The target was a bleomycin resistance protein from the Terrabacteria group, a member of a family that protects bacteria by sequestering that antibiotic. Its binding site spanned two helices and their neighboring loops, with an acidic patch beside a largely hydrophobic surface.

Target sequence: MTNPFLPLIPELSVFDLEESKAFYLGVLGFCVEYERPKERFAFLSRGEVQLMIEQIHDEGWNVGELVYPLGRGVNFSLEVDDIGVLYRRVLDHGVIPFRSLRTSEYQTDDGVVSQQEFLIQDPSGYLLRFTHESSI

The starting design, a 75-residue minibinder: MEIEKIIKKARRIVAEEIKKRPGKKVKKIIFRIIEQDGEEYLRFSLIMTDEEDGKPKIDNPLLVNIPIEELLKMQ

Nothing was tested at the bench, so all structures and changes in binding here are computed predictions. Each round made one or two swaps in the best binder so far, called the parent, and was judged against it.

Round 1 tried L63F in the binder's third strand, where Leu63 touched target Gly94 and formed a backbone hydrogen bond with His93. The modelled interface improved, and this variant became the parent. Phe63 kept the bond and Gly94 contact while also reaching target Phe23, Val95 and Pro123. The larger ring probably filled a hydrophobic hollow more completely.

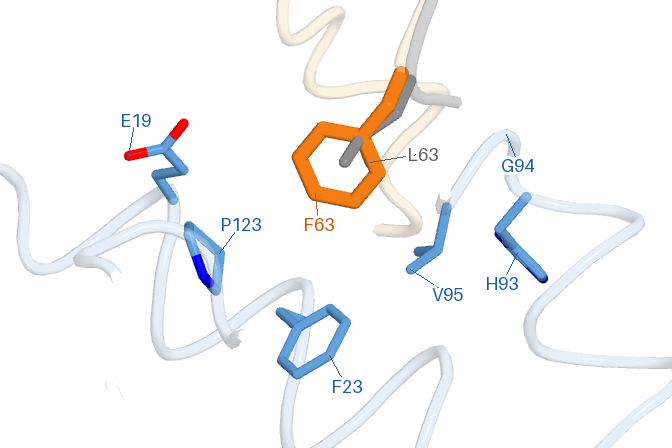
L63F near target Phe23, Val95 and Pro123, with the old side chain gray, the new one orange and target residues blue. Dashes in these pictures mark polar contacts in a single prediction; the text counts only contacts that most of the models share.

Round 2 combined Q36S and F63S. Gln36, in the first strand, lay against target Ile96 and hydrogen-bonded to its backbone, while Phe63 occupied the hollow. Predicted affinity decreased sharply. Both serines only grazed the target, and the backbone bonds to His93 disappeared. Lost packing was a likely cause, though the two swaps could not be separated.

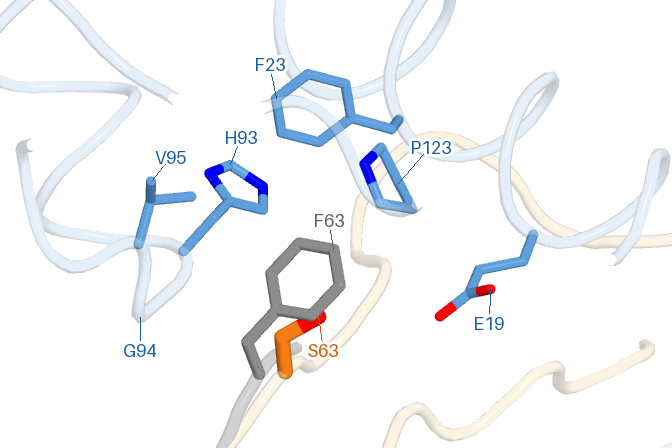
F63S beside target Phe23, His93, Val95 and Pro123.

In round 3, F63R alone replaced the ring lying against target Phe23, Val95 and Pro123. The variant was predicted to bind far worse and could not be placed reliably on the target. Burying a charge among those nonpolar groups was presumably too costly.

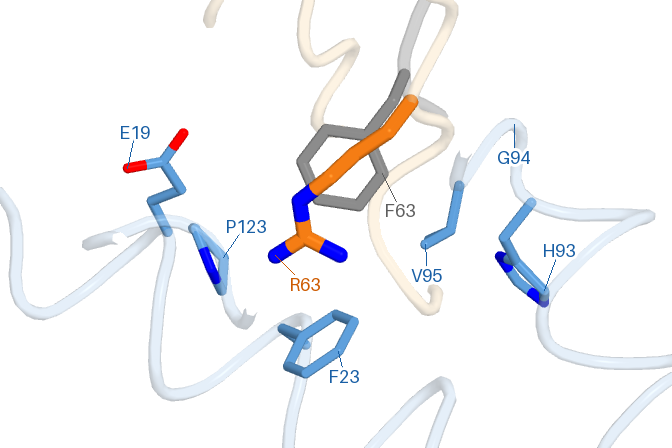
F63R laid onto the parent's pose, near target Phe23, Val95 and Pro123.

Round 4 tested I30N in the first strand, where Ile30 rested against target Asp16 and Glu19. The predicted effect was negative. Asn30 hydrogen-bonded to Asp16, but binder Arg43 lost its salt bridge to Glu19. Even beside acidic residues, a new polar bond apparently could not replace the packing of isoleucine.

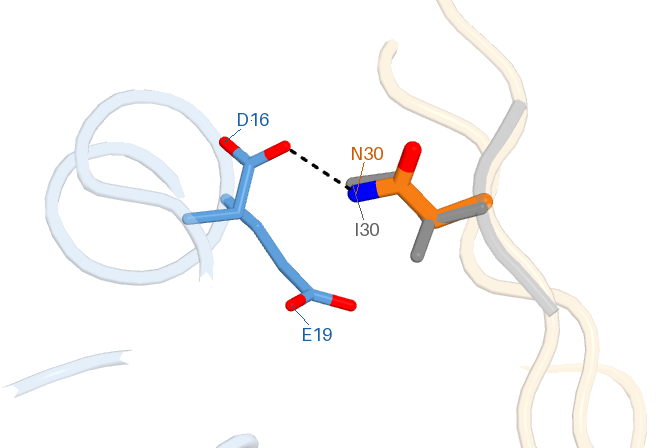
I30N with target Asp16 and Glu19.

Round 5 paired K28E with R32Y, both in the first strand. Lys28 formed salt bridges with target Asp16 and Glu18, and Arg32 leaned on Phe15 and Tyr68. This was a much poorer predicted binder, with no dependable pose. Glutamate facing two acids would be expected to repel them, although the tyrosine may also have contributed.

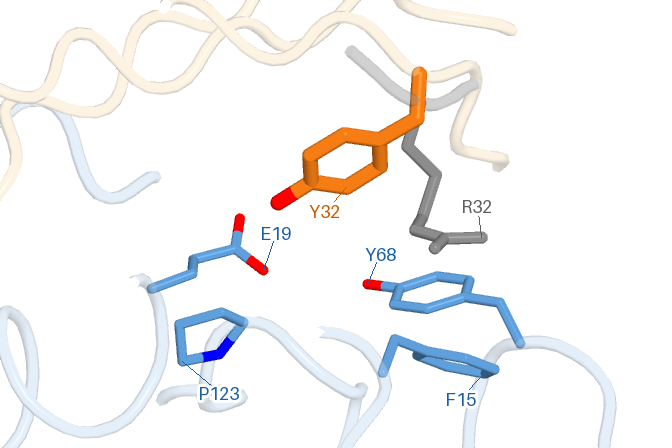
R32Y superimposed on the parent's pose, near target Phe15, Glu19 and Tyr68.

Round 6 introduced R43P in the second strand. Arg43 made a salt bridge with target Glu19, touched Pro123 and hydrogen-bonded to its backbone. The modelled interface deteriorated. Pro43 had no lasting contact, and binder Arg32 left Phe15 and Tyr68 to pair with Glu19. Proline offered neither reach nor charge, and may also have disturbed the strand.

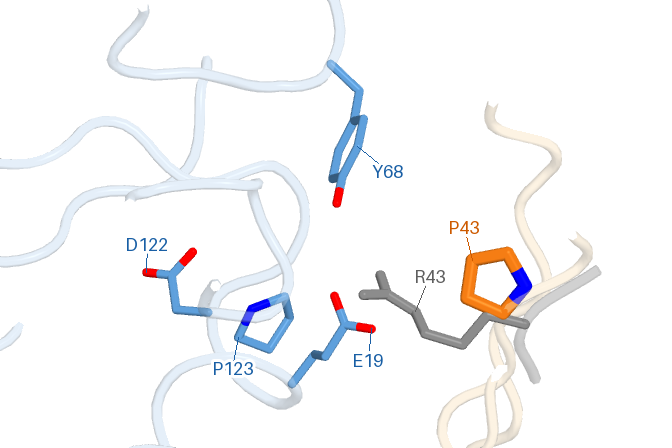
R43P near target Glu19 and Pro123.

Round 7 turned to P61D. Pro61, in the third strand, nestled against target Ala22, Phe23 and Val27, with a backbone hydrogen bond to His93. Predicted affinity fell steeply, and no convincing complex emerged. Aspartate probably suited this nonpolar surface poorly and lacked proline's backbone rigidity.

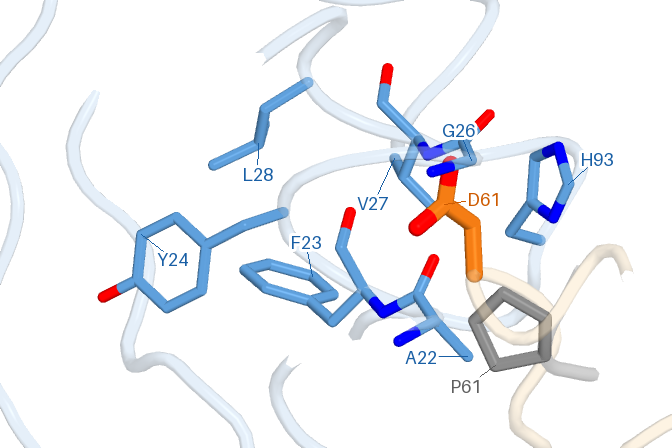
P61D placed on the parent's pose, beside target Ala22, Phe23, Val27 and His93.

Round 8 brought together I30V and L62D, at residues that touched target Asp16 and Glu19, and His93, respectively. The pair was predicted to bind much worse, leaving the pose uncertain. Valine trimmed a packing side chain, while aspartate put a charge between two hydrophobic anchors. Either could have been responsible.

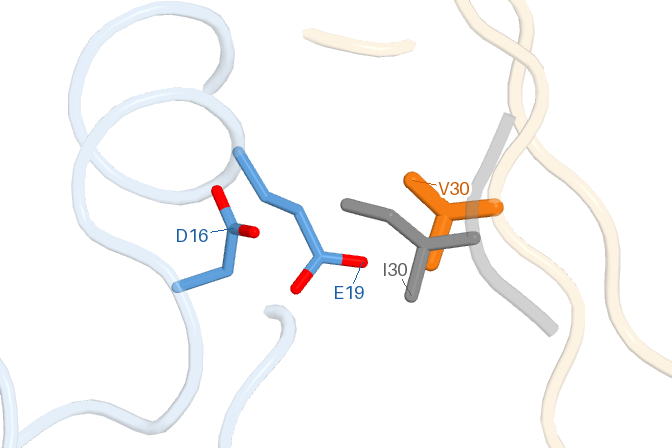
I30V overlaid on the parent's pose, with target Asp16 and Glu19.

Round 9 made the swap I33L at a first-strand residue that only brushed target Tyr68. Predicted affinity was essentially unchanged, and the parent stayed. Leu33 made no persistent contact, consistent with a side chain directed away from the interface.

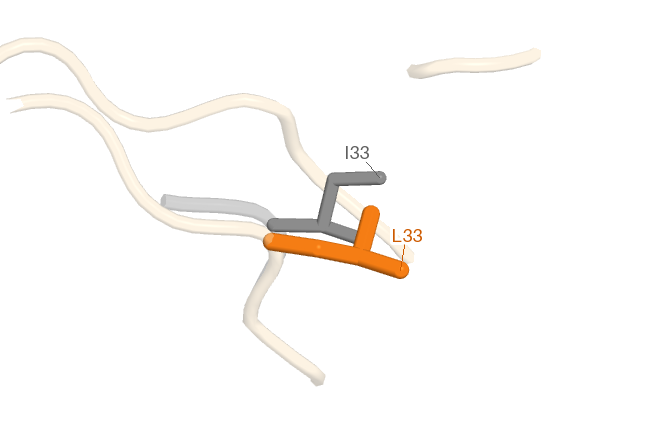
I33L, with no target residue close enough to be drawn.

Round 10 tried Q36H, replacing the glutamine that touched target Ile96 and bonded to its backbone. The variant was a better predicted binder and took over as the parent. His36 still lay against Ile96 but hydrogen-bonded to the backbone of Pro97. Its flat ring may have packed more snugly while retaining a hydrogen-bond donor.

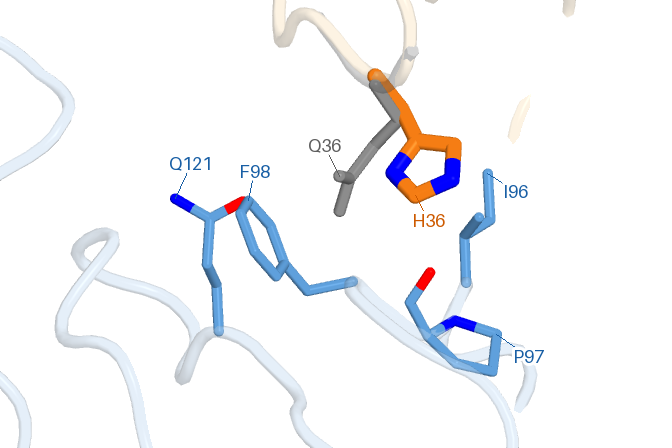
Q36H beside target Ile96, Pro97 and Phe98.

In round 11, K28F replaced the lysine that bridged target Asp16 and Glu18. The predicted effect was negative. Phe28 rested against Glu18, but both salt bridges were gone, suggesting that charge mattered more than bulk here.

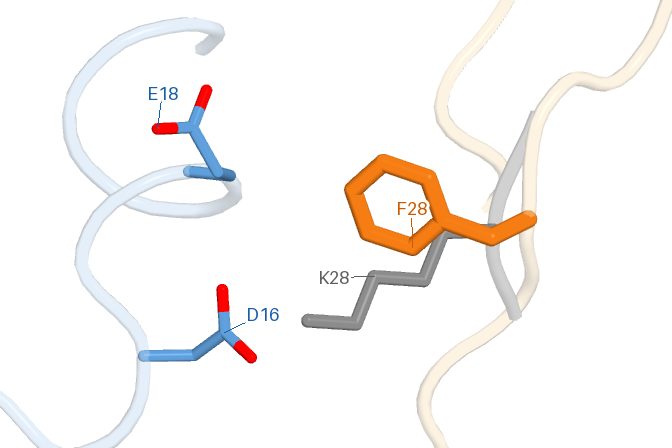
K28F with target Asp16 and Glu18.

Round 12 tested I33P, again at the residue that skimmed target Tyr68. The modelled interface neither improved nor deteriorated appreciably, so the parent was retained. Pro33 made the same glancing contact. Proline often disrupts strands, but this peripheral position seemed to tolerate it.

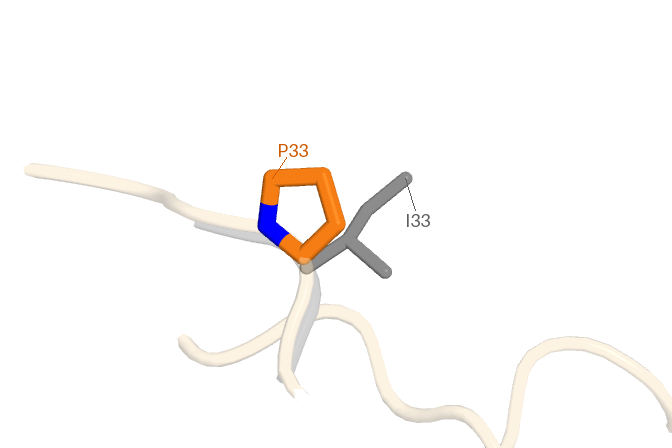
I33P, with no target residue near enough to appear.

Round 13 applied H36E to the histidine that contacted target Ile96 and the Pro97 backbone. Predicted affinity decreased. Glu36 only grazed target Pro97, Phe98 and Gln121. A carboxylate cannot donate a hydrogen bond to a backbone carbonyl, and it was probably a poor neighbor for Ile96.

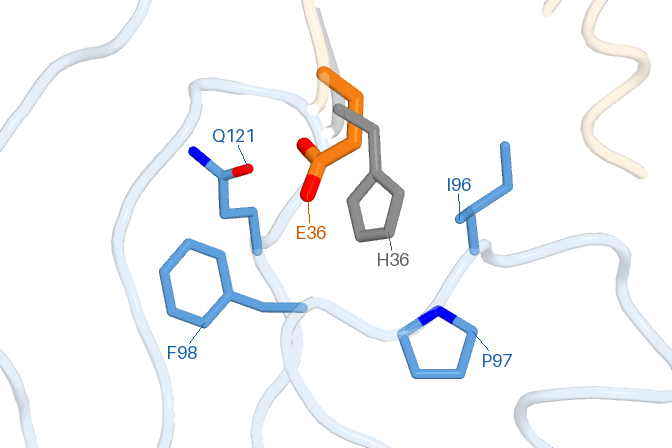
H36E near target Ile96, Pro97, Phe98 and Gln121.

Round 14 examined F63K, at the ring seated among target Phe23, Gly94, Val95 and Pro123. The modelled interface deteriorated severely, and no trustworthy pose was found. As with arginine, a long side chain seemed unable to compensate for bringing charge into the hollow.

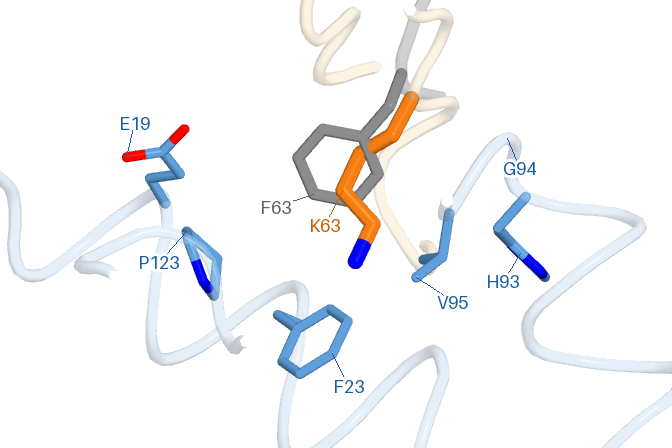
F63K mapped onto the parent's pose, near target Phe23, Val95 and Pro123.

Round 15 coupled Y41Q with I58T. Tyr41, in the second strand, touched target Ile96, and Ile58, in a loop, touched Leu25. This variant was predicted to bind worse. Gln41 barely reached Ile96, and Thr58 only skimmed Leu25 and Gly26. Both smaller, polar residues gave up hydrophobic contact, so the loss could not be assigned to either.

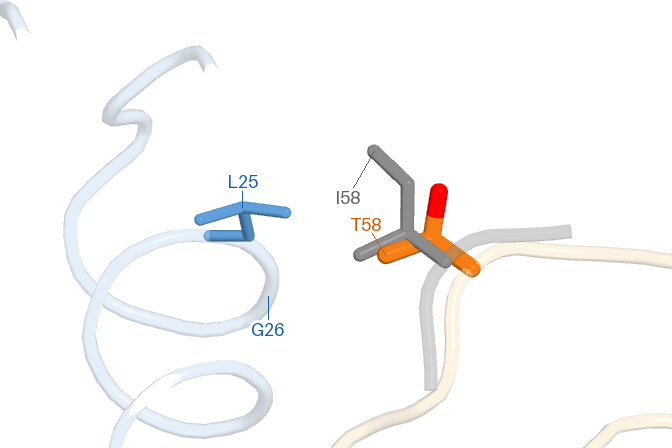
I58T beside target Leu25 and Gly26.

Round 16 joined I6L and N60S. Ile6, in the binder's first helix, had no regular target contact, while Asn60, in the third strand, touched target Gly26 and His93. Predicted affinity increased, making this the new parent. Leu6 remained off the interface, Ser60 touched only Gly26, and binder His36 lost its bond to Pro97. The contacts did not explain the gain, and neither swap was tested alone.

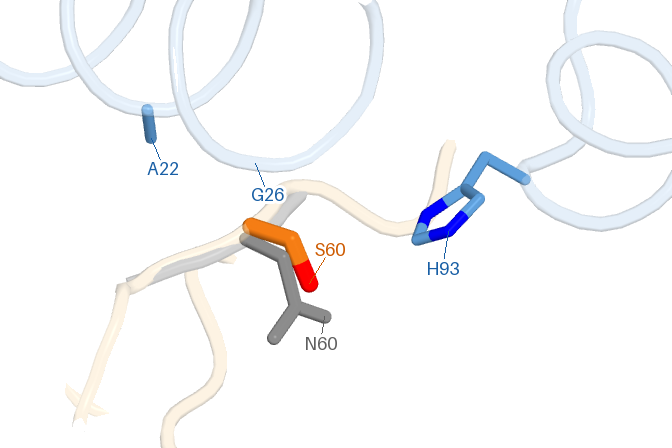
N60S near target Ala22, Gly26 and His93.

Round 17 tried R43W, replacing the arginine that engaged target Glu19 and Pro123. The result was a poorer predicted binder. Trp43 lay against Tyr68 and Pro123 but lacked the salt bridge and hydrogen bond. As with proline here, binder Arg32 abandoned Phe15 and Tyr68 for Glu19, suggesting that this acid needed a positive partner.

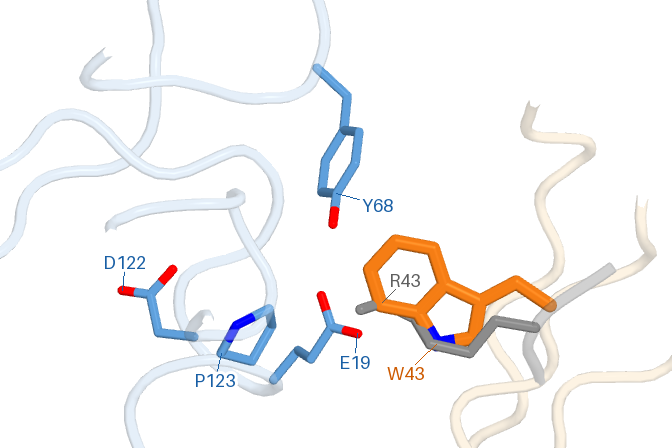
R43W among target Glu19, Tyr68 and Pro123.

The best design came from round 16 and carried I6L, Q36H, N60S and L63F. It was predicted to bind far better than the start, with a confidently modelled interface.

Final sequence: MEIEKLIKKARRIVAEEIKKRPGKKVKKIIFRIIEHDGEEYLRFSLIMTDEEDGKPKIDSPLFVNIPIEELLKMQ

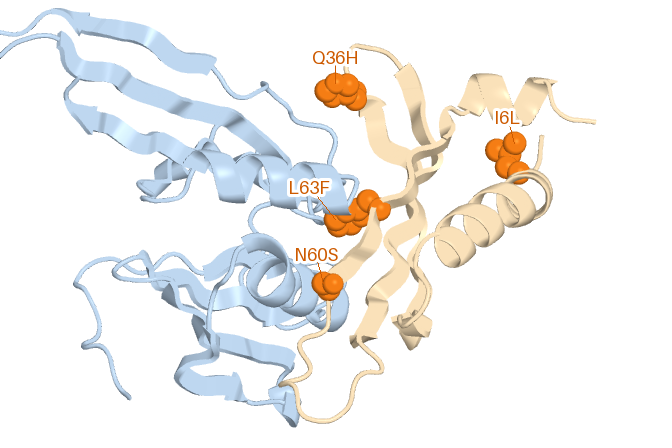
The whole final complex, with the target pale blue, the binder pale orange and side chains that differ from the start as orange spheres.

Overall, the predictions favored hydrophobic anchors on the binder's third strand: phenylalanine at 63 against target Phe23, Val95 and Pro123, and proline at 61 against Ala22, Phe23 and Val27, both with backbone bonds to His93. At the acidic patch, they favored binder Lys28 facing Asp16 and Glu18, Arg43 facing Glu19, and Ile30 packing alongside. Histidine was the preferred residue tried at binder position 36, beside target Ile96. Support for binder Tyr41, Ile58, Ser60 and Leu62 came only from paired swaps, and position 33 was permissive. The changes to avoid were charge at 61 or 63, acid at 36, loss of the positive side chains at 28 and 43, and trading hydrophobic packing for small polar groups.